Student: The target is a Pseudomonadota pyridoxamine 5'-phosphate oxidase, possibly just one domain, with this sequence: MKDSAHQLPLLSGSAFSVSQAEDYLRDSVIPLRLACNDRGGFPLVAAHWYYYDQGYLWCVLHGESRVAQRLAEDGRCAFEIAGDKPPYLGVRGQGDAALLEGQAGPLLEKLLDRYLGRRDTRLGQWLLGRKDQELVLRIQPRWVTTWDYRQRMAG

The starting minibinder, 86 residues long, is: QEELSQEKLEKVVEFVKDAGENPKYQSIFEDYAKSPEEKAEFVFLVVEEAAGDAFKPEKKYLKEKMKEFFENGGTNLADLVKYLKQ

Predicted starting complex, target first:
């Protein structure tokens, strides 16, 4: 019996249903754009591979990256997963990031399968050989919304 | 020292440019490859993944050119493209 599944906190009026939003997040290979709070009140934005599982967005970050350092001090973040070409559709929201030690290897394997199609390539193995320098980033969405202009743009 | 044919150089330049403009690879490059050697290896692995076996004979030359670029203070893939075209 599952007791810990988090539901995607989809705002009312969103273009997708919860099921459609979850399917998009599971099926999309578009990197997540993550925004976090940086020095001087400016945002820092970077792209990351992500894995969606039961209400959480999961990434792997190098522990010494600027994004990891900022999120360790302030876990508040925003995110967007959307393509840069028509038709325009996507998912965005705000959430709380946590940096977790351990388990970066298994997550990186999932990300390699997802974004590269396999993990046994030379690139995949090079990345896996570096997993001990990495942290798991867990994003718990506070809210999510979606848009879908496919019908407007097709019509 | 081995040199690339003009045709293969143009393909390498195209792939490096595409990788530099593609968010799929950009954050990995920035997060995982810190030393010039690591940066050159990562870029080469991405090019090899995209180009396949057609590219293997020029591996040593390309990695050394890319390493030179990063050792001399190069920081981004767009400038690497310009460097490779020299």
């Amino acid at each position: 019996m599952k007791d810990s599944a988090h539901q995607l906190p989809l705002l009312s009026g969103s273009a997708f249903s919860v099921s459609q939003a979850e399917d998009y997040l599971r099926d999309s290979v578009i990197p997540l754009r993550l925004a976090c709070n940086d020095r001087g009140g400016f945002p820092l934005v970077a792209a990351h591979w992500y894995y969606y599982d039961q209400g959480y967005l999961w990434c792997v970050l190098h522990g010494e990256s600027r994004v990891a350092q900022r999120l360790a001090e302030d876990g508040r973040c925003a995110f967007e997963i959307a393509g840069d070409k028509p038709p325009y559709l996507g998912v965005r929201g705000q959430g709380d990031a946590a940096l977790l030690e351990g388990q970066a290897g298994p997550l990186l394997e999932k990300l390699l399968d997802r974004y590269l199609g396999r993990r046994d390539t030379r690139l995949g193995q090079w990345l896996l050989g570096r997993k001990d320098q990495e942290l798991v980033l867990r994003i718990q969405p506070r809210w999510v919304t979606t848009w879908d202009y496919r019908q407007r743009m097709a019509g | 020292q081995e040199e690339l044919s003009q045709e293969k150089l143009e393909k390498v330049v195209e792939f490096v440019k595409d990788a530099g403009e593609n968010p799929k690879y950009q954050s990995i490059f920035e997060d995982y490859a810190k030393s010039p050697e690591e940066k050159a290896e990562f870029v080469f692995l991405v090019v090899e993944e995209a180009a396949g076996d057609a590219f293997k004979p020029e591996k040593k030359y390309l990695k050394e050119k890319m390493k030179e670029f990063f050792e001399n203070g190069g920081t981004n893939l767009a400038d690497l493209v310009k460097y490779l075209k020299q």

What is the site like?

Tutor: It spans target strands around A47 and H48, loop residue W49, and a helical surface where greasy L123 and W126 lie between positively charged R122 and R130. Structures and binding outcomes here are all computed, not measured.

Student: With that binder as the baseline, does the first step, L45E, count as a gain of binding?

Tutor: No, it is predicted to lose a great deal. L45, on binder helix 3, rests against target R122, L123 and W126. Glutamate yields no reliable pose, probably because charge suits this greasy patch poorly.

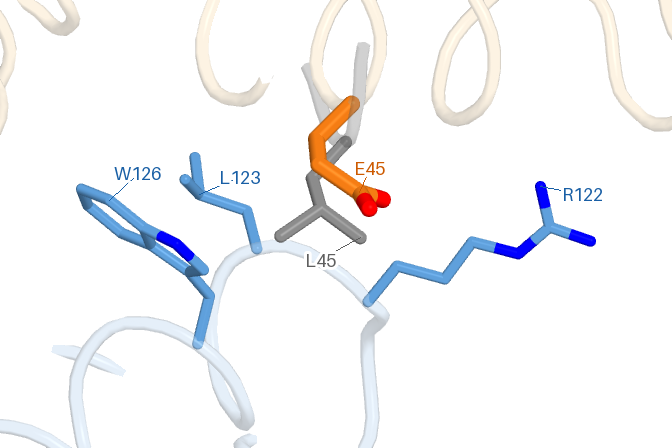
Binder L45E beside target R122, L123 and W126, with the old side chain gray, the new orange and target residues blue. Here and below, any dashes link polar atoms that lie close in one sampled model; a bond that most other predictions lack is treated as absent in the text.

Student: Does F44H make the association less stable?

Tutor: No, predicted stability is about the same. Binder F44 only grazes target R122, and histidine makes no lasting contact, so little seems at stake.

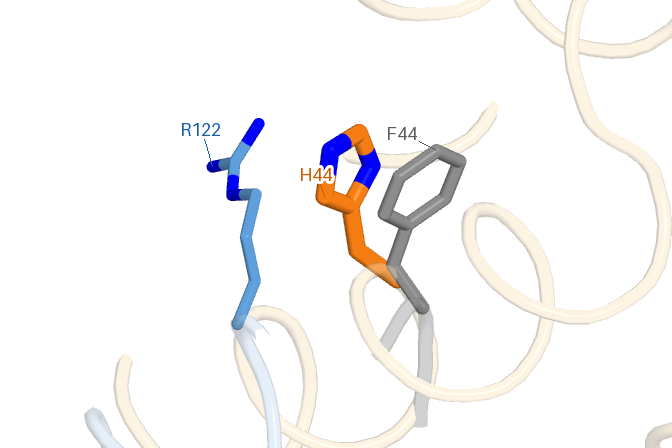
Binder F44H beside target R122.

Student: Would you expect L45I to loosen the hold?

Tutor: No, the modelled hold is essentially unchanged. Isoleucine, equally large and nonpolar, still meets target R122, L123 and W126, while binder Y25 and I28 gain contact with L123. The baseline keeps leucine.

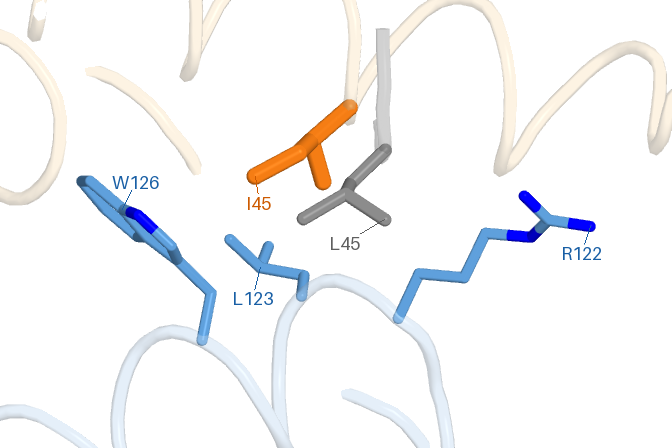
Binder L45I beside target R122, L123 and W126.

Student: Is Y25W/E48S stronger or weaker than the baseline?

Tutor: Neither; it is predicted to bind equivalently. On binder helix 2, Y25 just brushes target L116, whereas tryptophan lies against W49, L116 and L123. Serine, however, gives up binder E48's salt bridge to target R122. The effects may cancel, and neither replacement is kept.

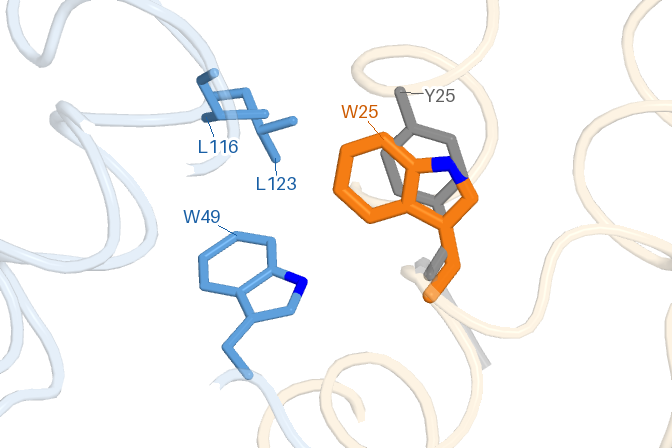
Binder Y25W beside target W49, L116 and L123.

Student: Any binding penalty from L45N?

Tutor: Yes, a predicted penalty. Leucine's fit against target R122, L123 and W126 gives way to an uncertain pose. Asparagine is uncharged, which suggests that polarity itself is unwelcome here.

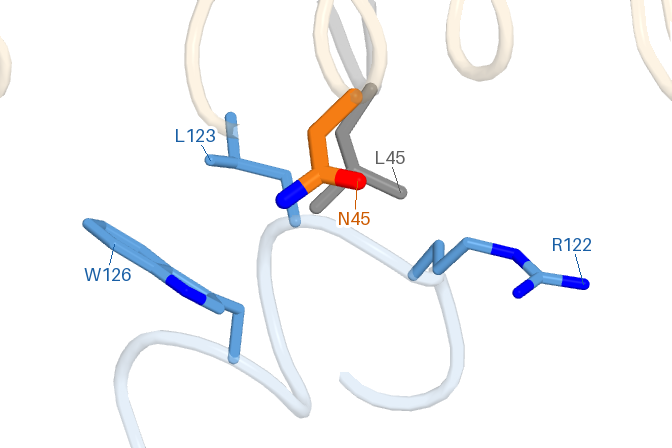
Binder L45N beside target R122, L123 and W126.

Student: Tell me if Y32Q/A33L compromises binding.

Tutor: It doesn't; it strengthens predicted binding and becomes the baseline. Binder Y32 touches target W126, L127 and E134, hydrogen bonding to the last; glutamine keeps only the backbone hydrogen bond to R130. In the binder's loop, leucine reaches target W126, where alanine has no regular partner. That nonpolar contact may outweigh the losses, including binder S27's bond to target A47, but neither replacement is isolated.

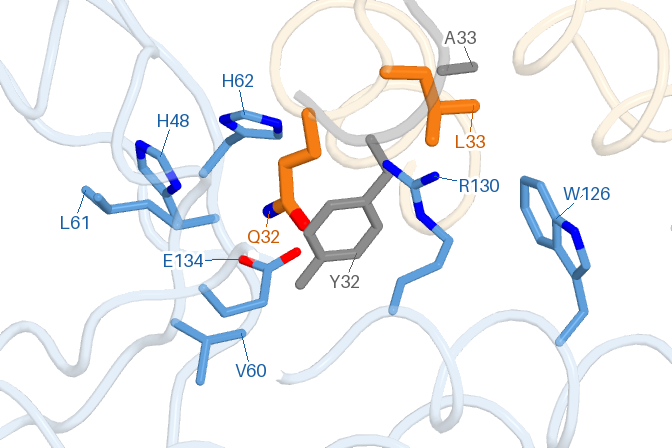
Binder Y32Q/A33L beside target H62, W126, R130 and E134.

Student: Should Q32V/E38K be considered a gain-of-binding variant?

Tutor: No, the computed loss is large. Valine trades the backbone bond to target R130 for contact with H62. On binder helix 3, E38's salt bridge to R130 gives way to two neighbouring positive charges. Repulsion is a plausible cause, though valine may contribute.

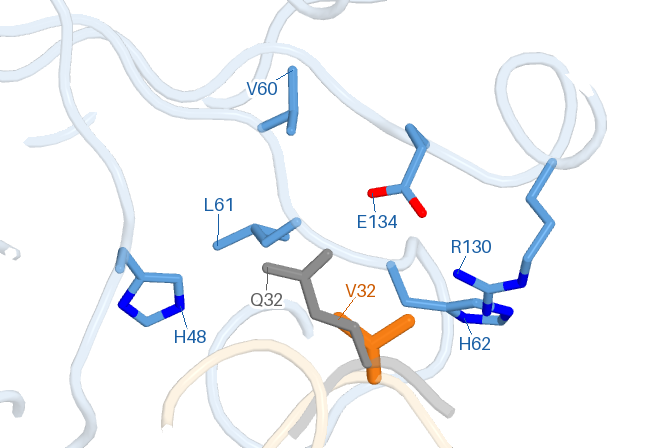
Binder Q32V beside target H62, R130 and E134.

Student: Does K24F/E38Y destabilize the association?

Tutor: Yes, the modelled association is less stable, and the pose shifts. Binder K24 hydrogen bonds with target W49 and Y115; phenylalanine instead leans on P31, H48 and W49. Tyrosine touches target W126 and R130 but cannot form the salt bridge. Packing apparently fails to repay the lost polar links.

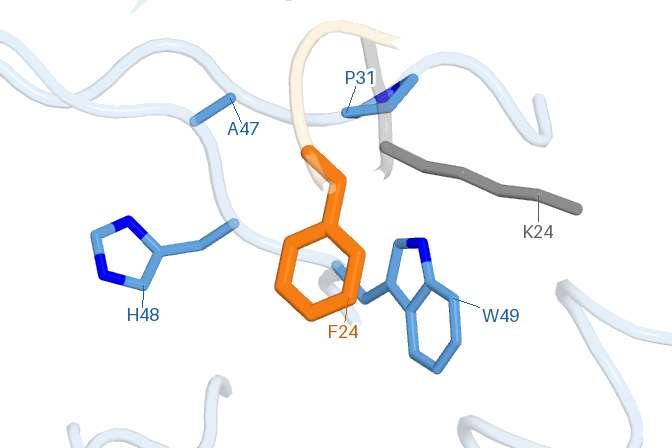
Binder K24F beside target P31, A47, H48 and W49, with the old binder laid onto the new pose.

Student: Would V46F/E49L loosen the binder's grip?

Tutor: Yes, it is predicted to loosen greatly, leaving no dependable pose. Binder V46 hardly reaches target L123, while E49 hydrogen bonds to target T121. Phenylalanine may crowd the helix's surroundings, and leucine's side chain cannot make that bond; either could be responsible.

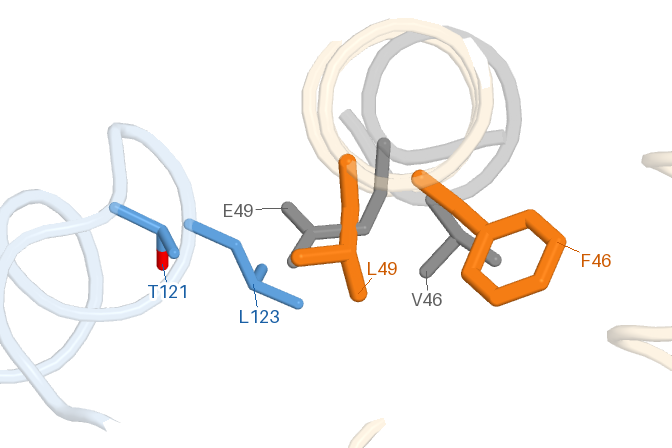
Binder V46F/E49L beside target T121 and L123.

Student: Which describes E38S/E41P, a stronger binder or a weaker one?

Tutor: A much weaker one by prediction, with no trustworthy pose. Serine removes the charge paired with target R130. Binder E41 lies against target W126, and proline there may also distort helix 3.

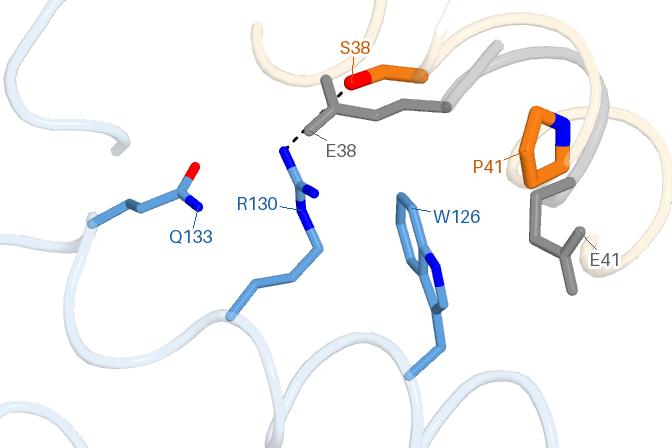
Binder E38S/E41P beside target W126, R130 and Q133.

Student: Is there a penalty for S27A/K85E?

Tutor: None; it brings a predicted bonus and becomes the baseline. Binder S27 now merely touches target A47, whereas alanine nestles against P31, A47 and H48. Position 85, on binder helix 5, has no stable target contact with either residue. A small, helix-friendly methyl group is the likelier explanation, although the two change together.

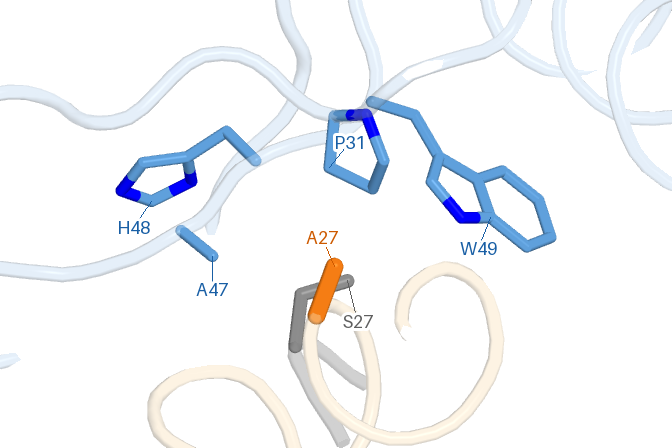
Binder S27A beside target P31, A47, H48 and W49.

Student: Does A27G/E30D compromise binding?

Tutor: Yes, predicted binding suffers. Without the methyl group, glycine only skims target P31, A47, H48 and W49. Binder E30 hydrogen bonds to the backbone of target A47, which the shorter aspartate no longer does. Both may be too small, and glycine may also weaken the helix.

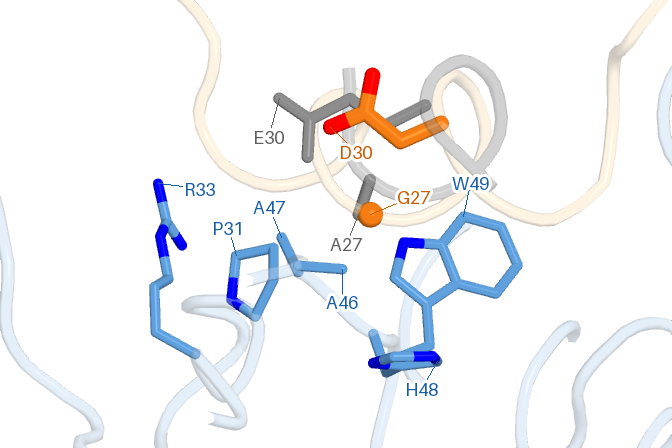
Binder A27G/E30D beside target P31, A47, H48 and W49.

Student: Is L45V a gain-of-binding variant?

Tutor: No, it is predicted to lose heavily. Valine still touches target R122, L123 and W126, so the contacts don't explain the drop. Since isoleucine is tolerated, albeit in an earlier baseline, valine may simply fill too little space.

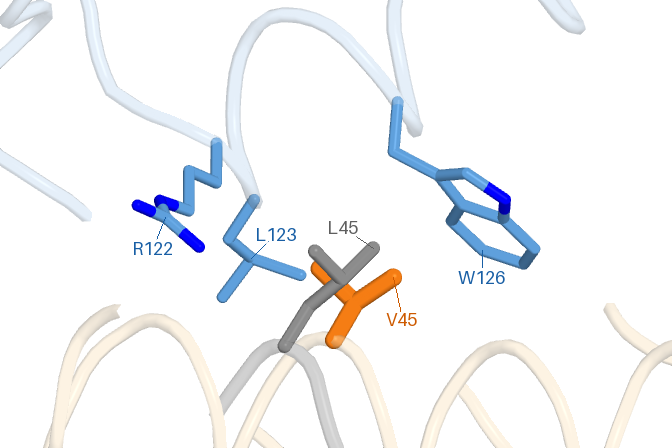
Binder L45V beside target R122, L123 and W126.

Student: Does D31S make the association less stable?

Tutor: No, the modelled association becomes more stable, making this the baseline. Binder D31 sits against target A46; serine meets H48 and forms a backbone-to-backbone hydrogen bond with H62. Binder I28 and Q32 also gain contact with target L127 and E134, respectively. A small, uncharged residue probably lets helix 2 settle against the strands.

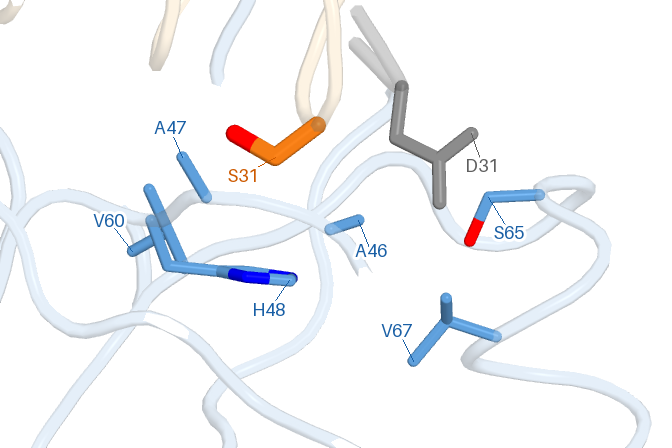
Binder D31S beside target A46, A47, H48 and V60.

Student: Would you expect S31I/E38I to loosen the hold?

Tutor: Yes, the predicted hold is far looser. Isoleucine at binder position 31 loses the bond to target H62 and scarcely touches H62 or L127, perhaps being too bulky to sit close. At 38 it keeps contact with target W126 but forfeits the R130 salt bridge. Binder E30's bond to target A47 also disappears.

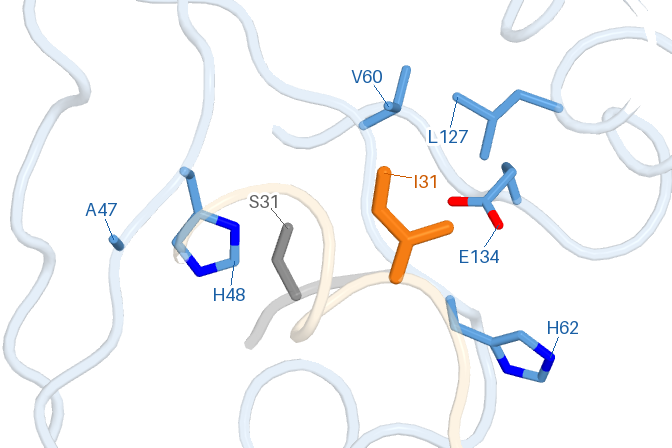
Binder S31I beside target H48, H62 and L127.

Student: Is E49D a stronger or a weaker binder?

Tutor: Neither; predicted binding is equivalent, so the baseline stays. Binder E49 rests on target T121. Aspartate keeps that contact and adds hydrogen bonds to the backbone of R122 and L123, while binder E38 loses touch with target W126. Extra bonds need not bring a net gain.

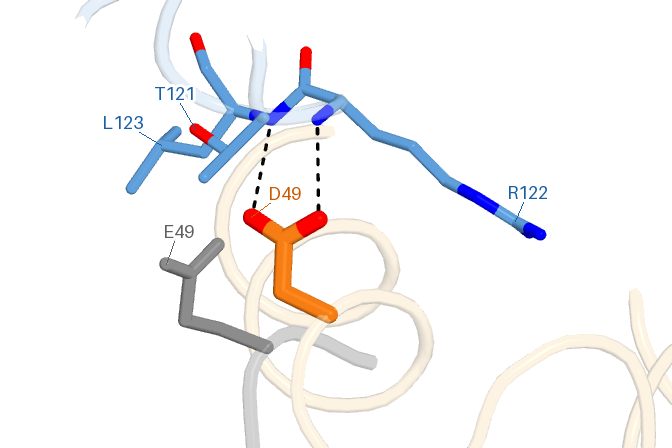
Binder E49D beside target T121, R122 and L123.

Student: Which design is best overall?

Tutor: The one carrying S27A/D31S/Y32Q/A33L/K85E, predicted to bind far better than the start, with a confidently modelled interface: QEELSQEKLEKVVEFVKDAGENPKYQAIFESQLKSPEEKAEFVFLVVEEAAGDAFKPEKKYLKEKMKEFFENGGTNLADLVKYLEQ

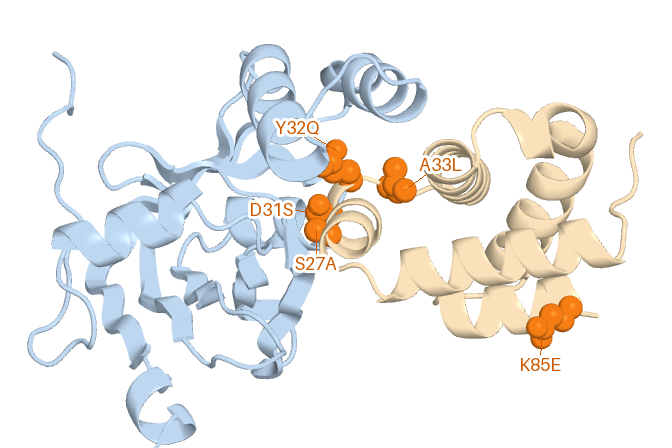
The final complex, with the target pale blue, the binder pale orange and side chains that differ from the start as orange spheres.

Student: What does this target want from a binder?

Tutor: The predictions favor nonpolar cover for target L123 and W126, supplied by binder L33, F42 and L45. Position 45 accepts leucine or isoleucine; polar residues and the smaller valine fare poorly.

They also favor acids facing the target's arginines: binder E38 for R130, and E48 and D53 for R122. Every variant replacing E38 does worse, though each carries a second replacement, whereas E48 can go without net cost alongside Y25W. Either acid serves at binder position 49, beside target T121.

Along the target's strands, the preference is for small residues, binder A27 and S31, with K24, E30 and Q32 supplying hydrogen bonds and I28 covering target W49 and L127. Judging from paired replacements, avoid glycine at binder position 27, bulk at 31, positive charge at 38 and proline within helix 3.